Q: The target is a LytR/AlgR family response regulator from Blautia: MDITYVENIGRNVRYNLQSGRKIEAGRRNGTFEEVVAPLADEKEFVQTHKSFFVNLKYIKSIRENHVLLDNGTEIPVAKRRKTELQNKYMAYTFGDEII

The starting antibody Fv, numbered sequentially along each chain, is: VH: EVQLVESGGGLVQPDGSLRLSCAVSGYSVSDPHILNWIRQTPGKGLEWVASVFVGQPPRYNPSVKGRITISRDGSKNTFYLQMNSLRAEDTAVYYCAKDILVDTFFVPGVWGQGTLVTVSS VL: DIQLTQSPSSLSASVGDRVTITCRASKSVIKHRYNYLNWYQQKPGRAPKLLIYAASRLQSGVPSRFSGSGSGTDFTLTISSLQPEDFATYYCQQRRGFPLTFGQGTKVEIK

This is the structural model for those sequences.
């Protein structure tokens, strides 16, 4: 199962797959950050916004206020998270020897 | 418009020291980015010297083994390259170059015009 | 470390000619589905200028007569119709990782 990004919508969490399929998780138990914490521990995901976790593998372009995914989806990037996004993307691109 | 201007080159004796400057306009040296130092000689062509990832530890070419240090000064919006124990093989034109982020690629894309360092013969 | 070898070291051609320059990497420059291979143009007394990134993608403002191709270890820069302003030395460069490395350059002279 190939997840491109995860979105928080109210108390629901939506998992967006590479196929275009969307999986709505049932009830959210805890905060969005707590629910997606297993993904946050994986080297291939980054939180770009309070309501969005993005799989670095599927980023096509990093722009001033958003990332563009391979499928054309635009995911917002909060100003305060831009540094973390760029640093994580650099580490993803160049591997462990950079950080 | 991003611009980089190197300065501080000149004639230096073997085993001497020199500090190069890379004056930056168009962005803050404290913003997240990659700044590279790259040098060029007729014999060795283009050679990477060092990079800094602002917010991460810098990387250095092994060939400069502890003789080279990158630093920056936010109040002057300038990067520095401190070079110590200079040798004849350090004679080169030194460029600073900022990566641009195009699509998802970090690529050295904005270059200064270079500053010549000559280690006397 | 990844070594880059260009061929030829120099060439002479006429305005309008199709020119090809090759770059061979000692190891694959592919990481996470992309080729981390760039091409630069350098004119005498000037800094290198980015032409092509990710093996085949044209940088903004670069004339469309320039193109790049190849994957893995073998790459080509093509100038489809050489112009007088294309007199320069051309370098390939990789940063799949550190250290960054450059090819030794190919000098293009216009007759």

A: All structures and binding effects here are computed predictions, not experimental measurements.

Q: What does heavy Phe53Tyr + light Arg96Ile do in the first trial?

A: Predicted affinity is lower. Neither design has a reliable placement on the target, so contacts cannot explain why. The start remains the reference, the design each trial builds on and is compared with.

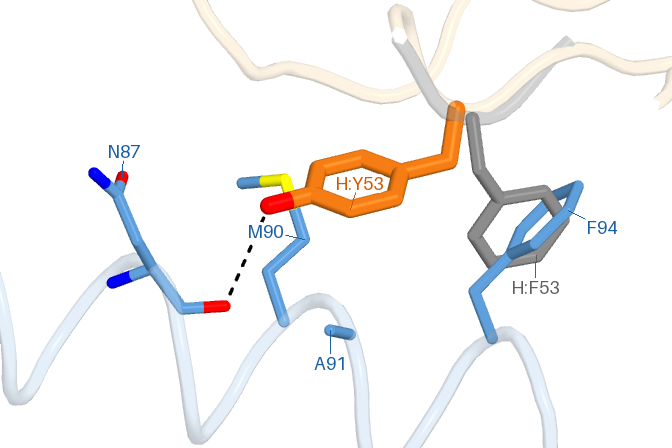
Heavy Phe53Tyr is overlaid near target Met90 and Phe94, with the old side chain gray, the new one orange and target residues blue. These views use one predicted model apiece and draw its polar contacts as dashes; only those that persist from model to model count as bonds in the text.

Q: And heavy Leu101Val + Thr104Tyr?

A: Predicted affinity is essentially unchanged. These CDR-H3 substitutions leave the binding mode unresolved and are not kept.

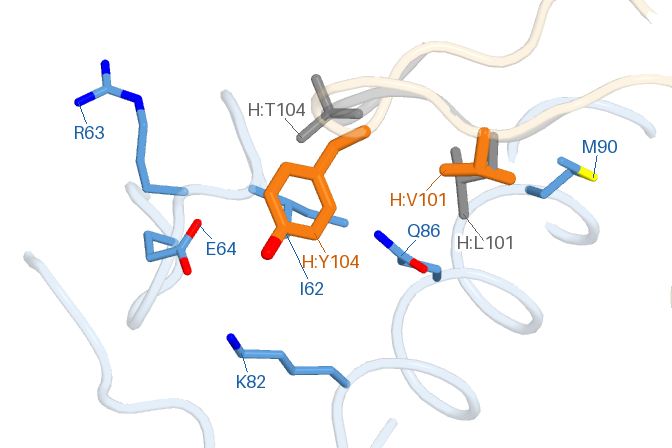
Heavy Leu101Val + Thr104Tyr is overlaid near target Ile62, Gln86 and Met90.

Q: What about heavy Asp103Asn + Thr104Ser?

A: The pair is predicted to destabilize the complex. It removes a charge and a methyl group from CDR-H3, but there is no dependable structure to interpret.

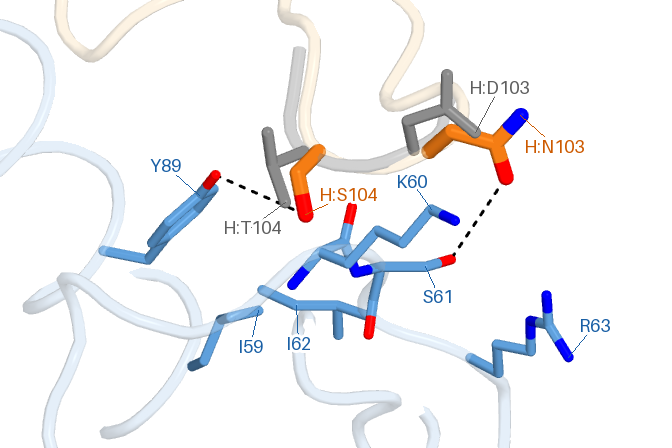
Heavy Asp103Asn + Thr104Ser appears with target Ile59 through Arg63 and Tyr89.

Q: How does heavy Thr104Val + Phe106Trp fare?

A: Predicted affinity is higher, and this becomes the reference. A well-defined complex emerges, with heavy Val104 against target Ile59, Lys60, Ser61 and Tyr89, and heavy Trp106 against target Met90 and Phe94. Replacing threonine's hydroxyl with a methyl may suit this partly nonpolar surface, though neither substitution can be credited alone.

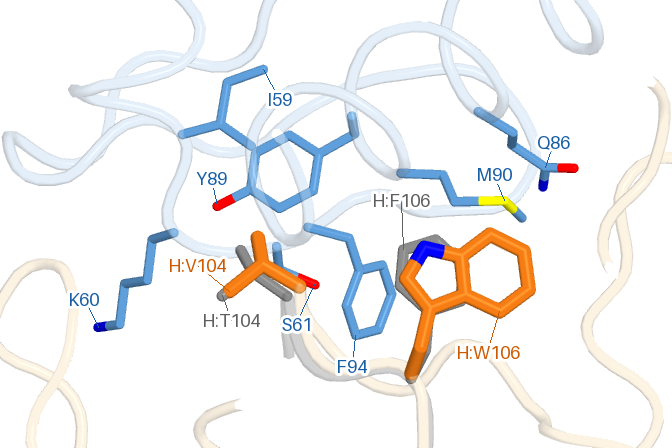
Heavy Thr104Val + Phe106Trp appears with target Ile59, Tyr89, Met90 and Phe94.

Q: What happens with heavy Arg59Phe + Val104Ile?

A: Predicted affinity is far lower, and the placement becomes uncertain. Phenylalanine cannot replace the hydrogen bond from heavy Arg59, in CDR-H2, to the backbone of target Glu97. Isoleucine may also crowd valine's site beside target Tyr89.

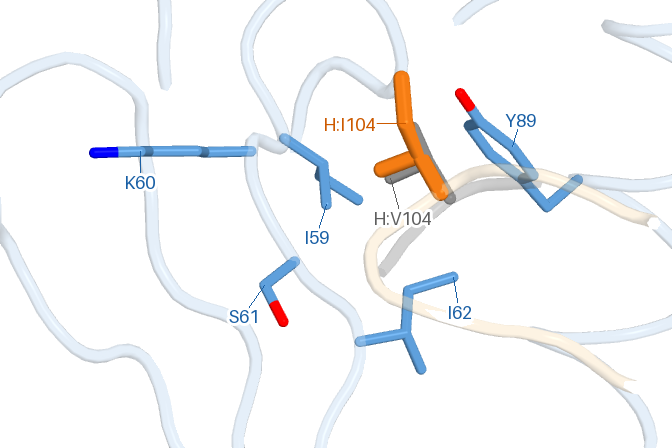
Heavy Val104Ile is shown with target Ile59 through Ile62 and Tyr89.

Q: And light His32Phe?

A: It is predicted to destabilize the complex greatly. This CDR-L1 histidine rests against target Tyr92, whereas the variant has no clear binding mode. An aromatic ring is apparently not enough; histidine's smaller size or polarity may matter.

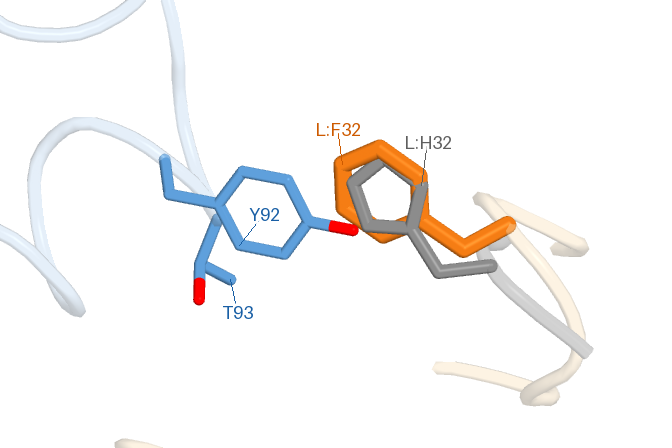
Light His32Phe is shown beside target Tyr92 and Thr93.

Q: What does heavy Gln56Met + Arg59Asp do?

A: It gives much lower predicted affinity and no trustworthy placement. In the reference, heavy Gln56 touches target Ile98, while heavy Arg59 bonds to the backbone of target Glu97. Aspartate cannot donate that hydrogen bond and might repel the glutamate, but methionine's share is unknown.

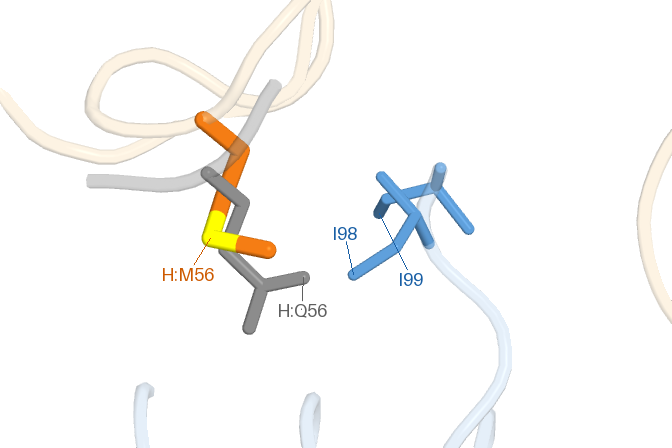
Heavy Gln56Met appears beside target Ile98 and Ile99.

Q: How about heavy Pro32Arg + light Gly97His?

A: Predicted affinity is lower. Heavy Pro32, in CDR-H1, lies against target Thr83, Gln86 and Asn87. Arginine adds a hydrogen bond to Asn87 but loses Gln86, and heavy Gln56 loses target Ile98. Light residue 97, in CDR-L3, only grazes target Glu97 either way. The lost packing may outweigh the new bond.

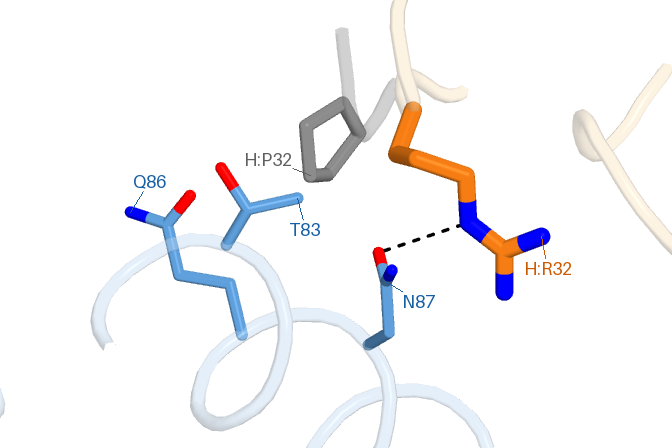
Heavy Pro32Arg is shown with target Thr83, Gln86 and Asn87.

Q: And light Tyr36Asp + Gly97Glu?

A: Together they are predicted to destabilize the complex severely, leaving its geometry uncertain. The light Tyr36 ring that meets target Thr93 is gone, and added negative charge near target Glu97 may be unfavorable too.

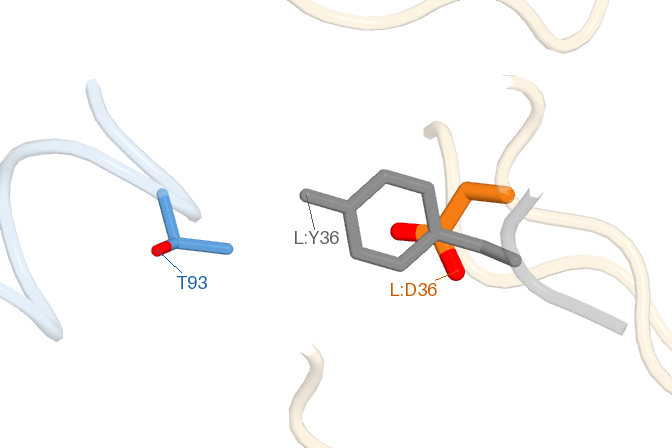
Light Tyr36Asp appears beside target Thr93.

Q: What comes of heavy Val54Pro?

A: It is predicted to stabilize the complex and joins the reference. The CDR-H2 valine has no consistent target contact, while proline reaches target Met90. Target Gln86 also trades its contact with heavy Pro32 for one with heavy Trp106. Proline plausibly adds nonpolar packing while stiffening the loop.

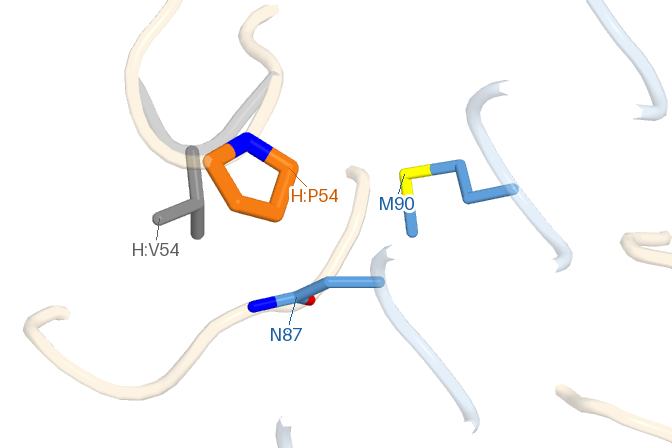
Heavy Val54Pro is shown with target Asn87 and Met90.

Q: What about heavy Asp103Trp?

A: Predicted affinity is far lower, with no reliable placement. Heavy Asp103 makes a backbone-to-backbone hydrogen bond with target Ile62. Tryptophan has the same backbone groups, but its bulk may keep them from lining up.

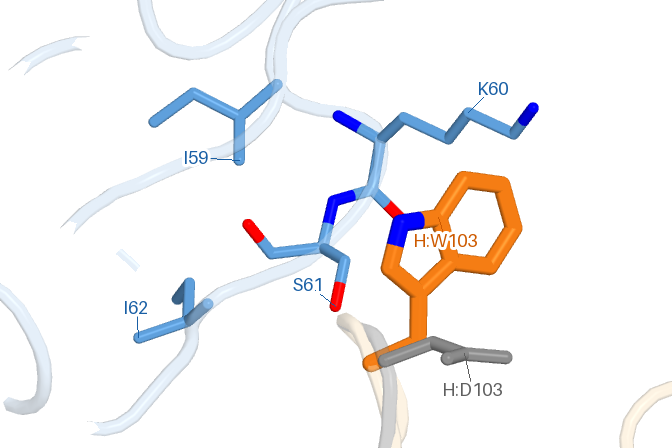
Heavy Asp103Trp is overlaid on the earlier complex near target Ile59 through Ile62.

Q: How does heavy Val104Ile + light Gly97Leu fare?

A: This pair is predicted to destabilize the complex strongly, and the binding mode becomes unclear. Both trials containing heavy Ile104 fare badly, hinting at limited room between target Ile59 and Tyr89. Neither isolates it, however, and leucine near target Glu97 could instead strain a loop suited to glycine.

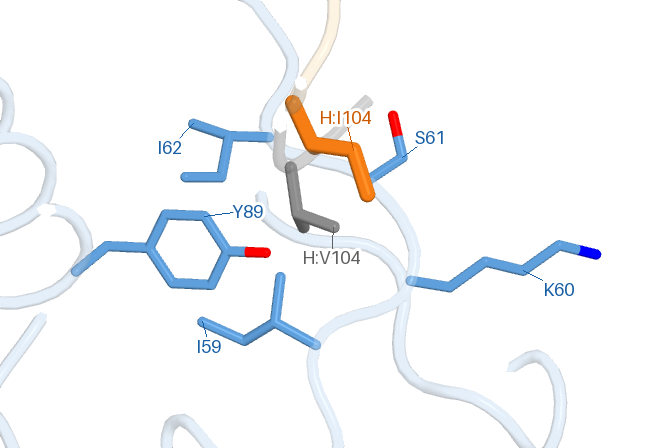
Heavy Val104Ile appears with target Ile59 through Ile62 and Tyr89.

Q: And light Arg33Lys?

A: Predicted affinity is much lower, and the placement is doubtful. Light Arg33, in CDR-L1, hydrogen-bonds to the backbone of target Lys57 and forms a salt bridge with target Asp70. Lysine keeps the charge, but probably cannot span both partners as arginine's broad guanidinium group does.

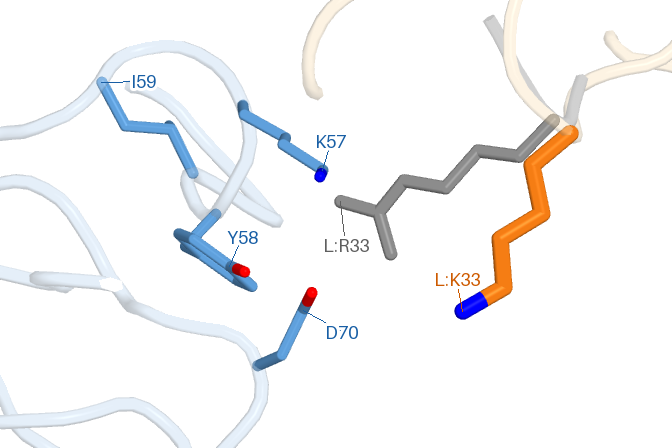
Light Arg33Lys is overlaid on the earlier complex near target Lys57, Ile59 and Asp70.

Q: What does heavy Pro57Ser + Trp106Phe do?

A: Predicted affinity is far higher, making this the reference. The restored heavy Phe106 keeps target Met90 and Phe94, gives up Gln86, and gains Tyr89 and Thr93. Heavy residue 57, in CDR-H2, only brushes target Ile98 before and after, and heavy Pro32 loses target Thr83. The smaller ring may fit the helix better, although serine could contribute by relaxing its loop.

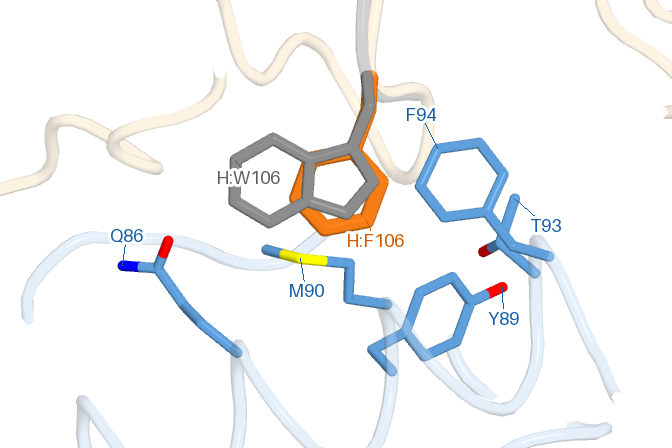
Heavy Trp106Phe appears with target Gln86, Tyr89, Met90, Thr93 and Phe94.

Q: How about heavy Arg59Lys + Val102Leu?

A: The result is far lower predicted affinity. Heavy Arg59 by now only skims target Glu97 and Ile99; lysine instead lies against target Phe94 and hydrogen-bonds to its backbone. Heavy residue 102 makes no lasting contact either way. The binder shifts, gaining contacts with target Asn87, Ala91 and Phe94, but heavy Pro54 loses target Met90, and heavy Leu101 and Asp103 lose target Ile62. Those anchors seem to matter more than the gains.

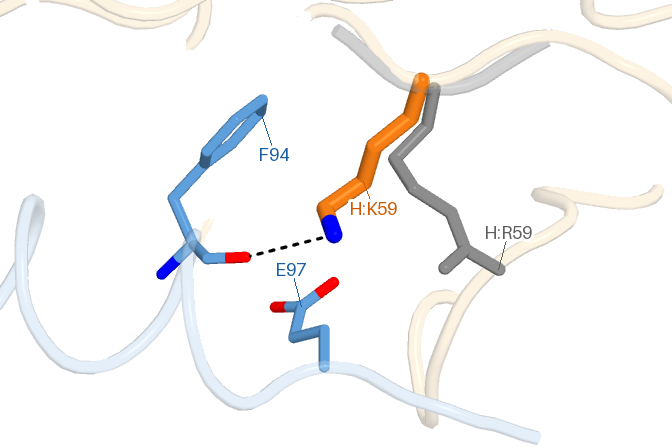
Heavy Arg59Lys is overlaid near target Phe94 and Glu97.

Q: And light Leu100Trp?

A: Predicted affinity stays about level, so the reference stands. Unlike leucine, this CDR-L3 tryptophan reaches target Phe94, but light Arg95 loses its contact there. One contact may simply replace the other.

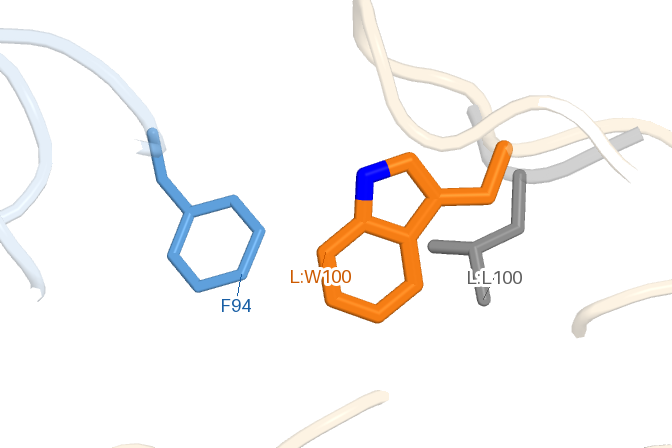
Light Leu100Trp is shown beside target Phe94.

Q: Which design is best overall?

A: The one carrying heavy Val54Pro + Pro57Ser + Thr104Val, with far higher predicted affinity than the start: VH: EVQLVESGGGLVQPDGSLRLSCAVSGYSVSDPHILNWIRQTPGKGLEWVASVFPGQSPRYNPSVKGRITISRDGSKNTFYLQMNSLRAEDTAVYYCAKDILVDVFFVPGVWGQGTLVTVSS VL: DIQLTQSPSSLSASVGDRVTITCRASKSVIKHRYNYLNWYQQKPGRAPKLLIYAASRLQSGVPSRFSGSGSGTDFTLTISSLQPEDFATYYCQQRRGFPLTFGQGTKVEIK

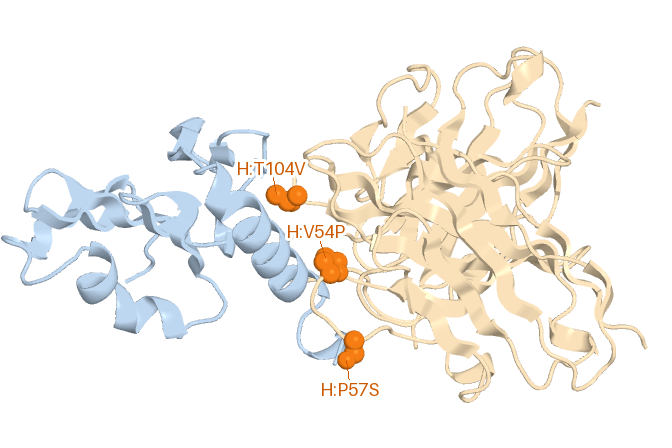
The whole final complex shows the target in pale blue, the binder in pale orange and side chains differing from the start as orange spheres.

Q: What does this target want from a binder?

A: The predictions favor nonpolar and aromatic cover for the target helix bearing Met90 and Phe94, supplied by heavy Ile34, Phe53, Pro54 and Phe106 and light Phe98. Along the target strand, they favor compact heavy Val104, with heavy Leu101 against target Ile62 and the heavy Asp103 backbone bonded to it.

In CDR-L1, they favor light Arg33 bridging target Asp70 and nearby backbone, light Lys31 pairing with target Glu97, and light His32 and Tyr36 against target Tyr92 and Thr93, respectively.

They disfavor phenylalanine at light 32, lysine at light 33 and tryptophan at heavy 103. Paired substitutions also suggest caution with isoleucine at heavy 104 and with replacing heavy Arg59 or light Gly97. New contacts appear to offer little when they displace existing anchors.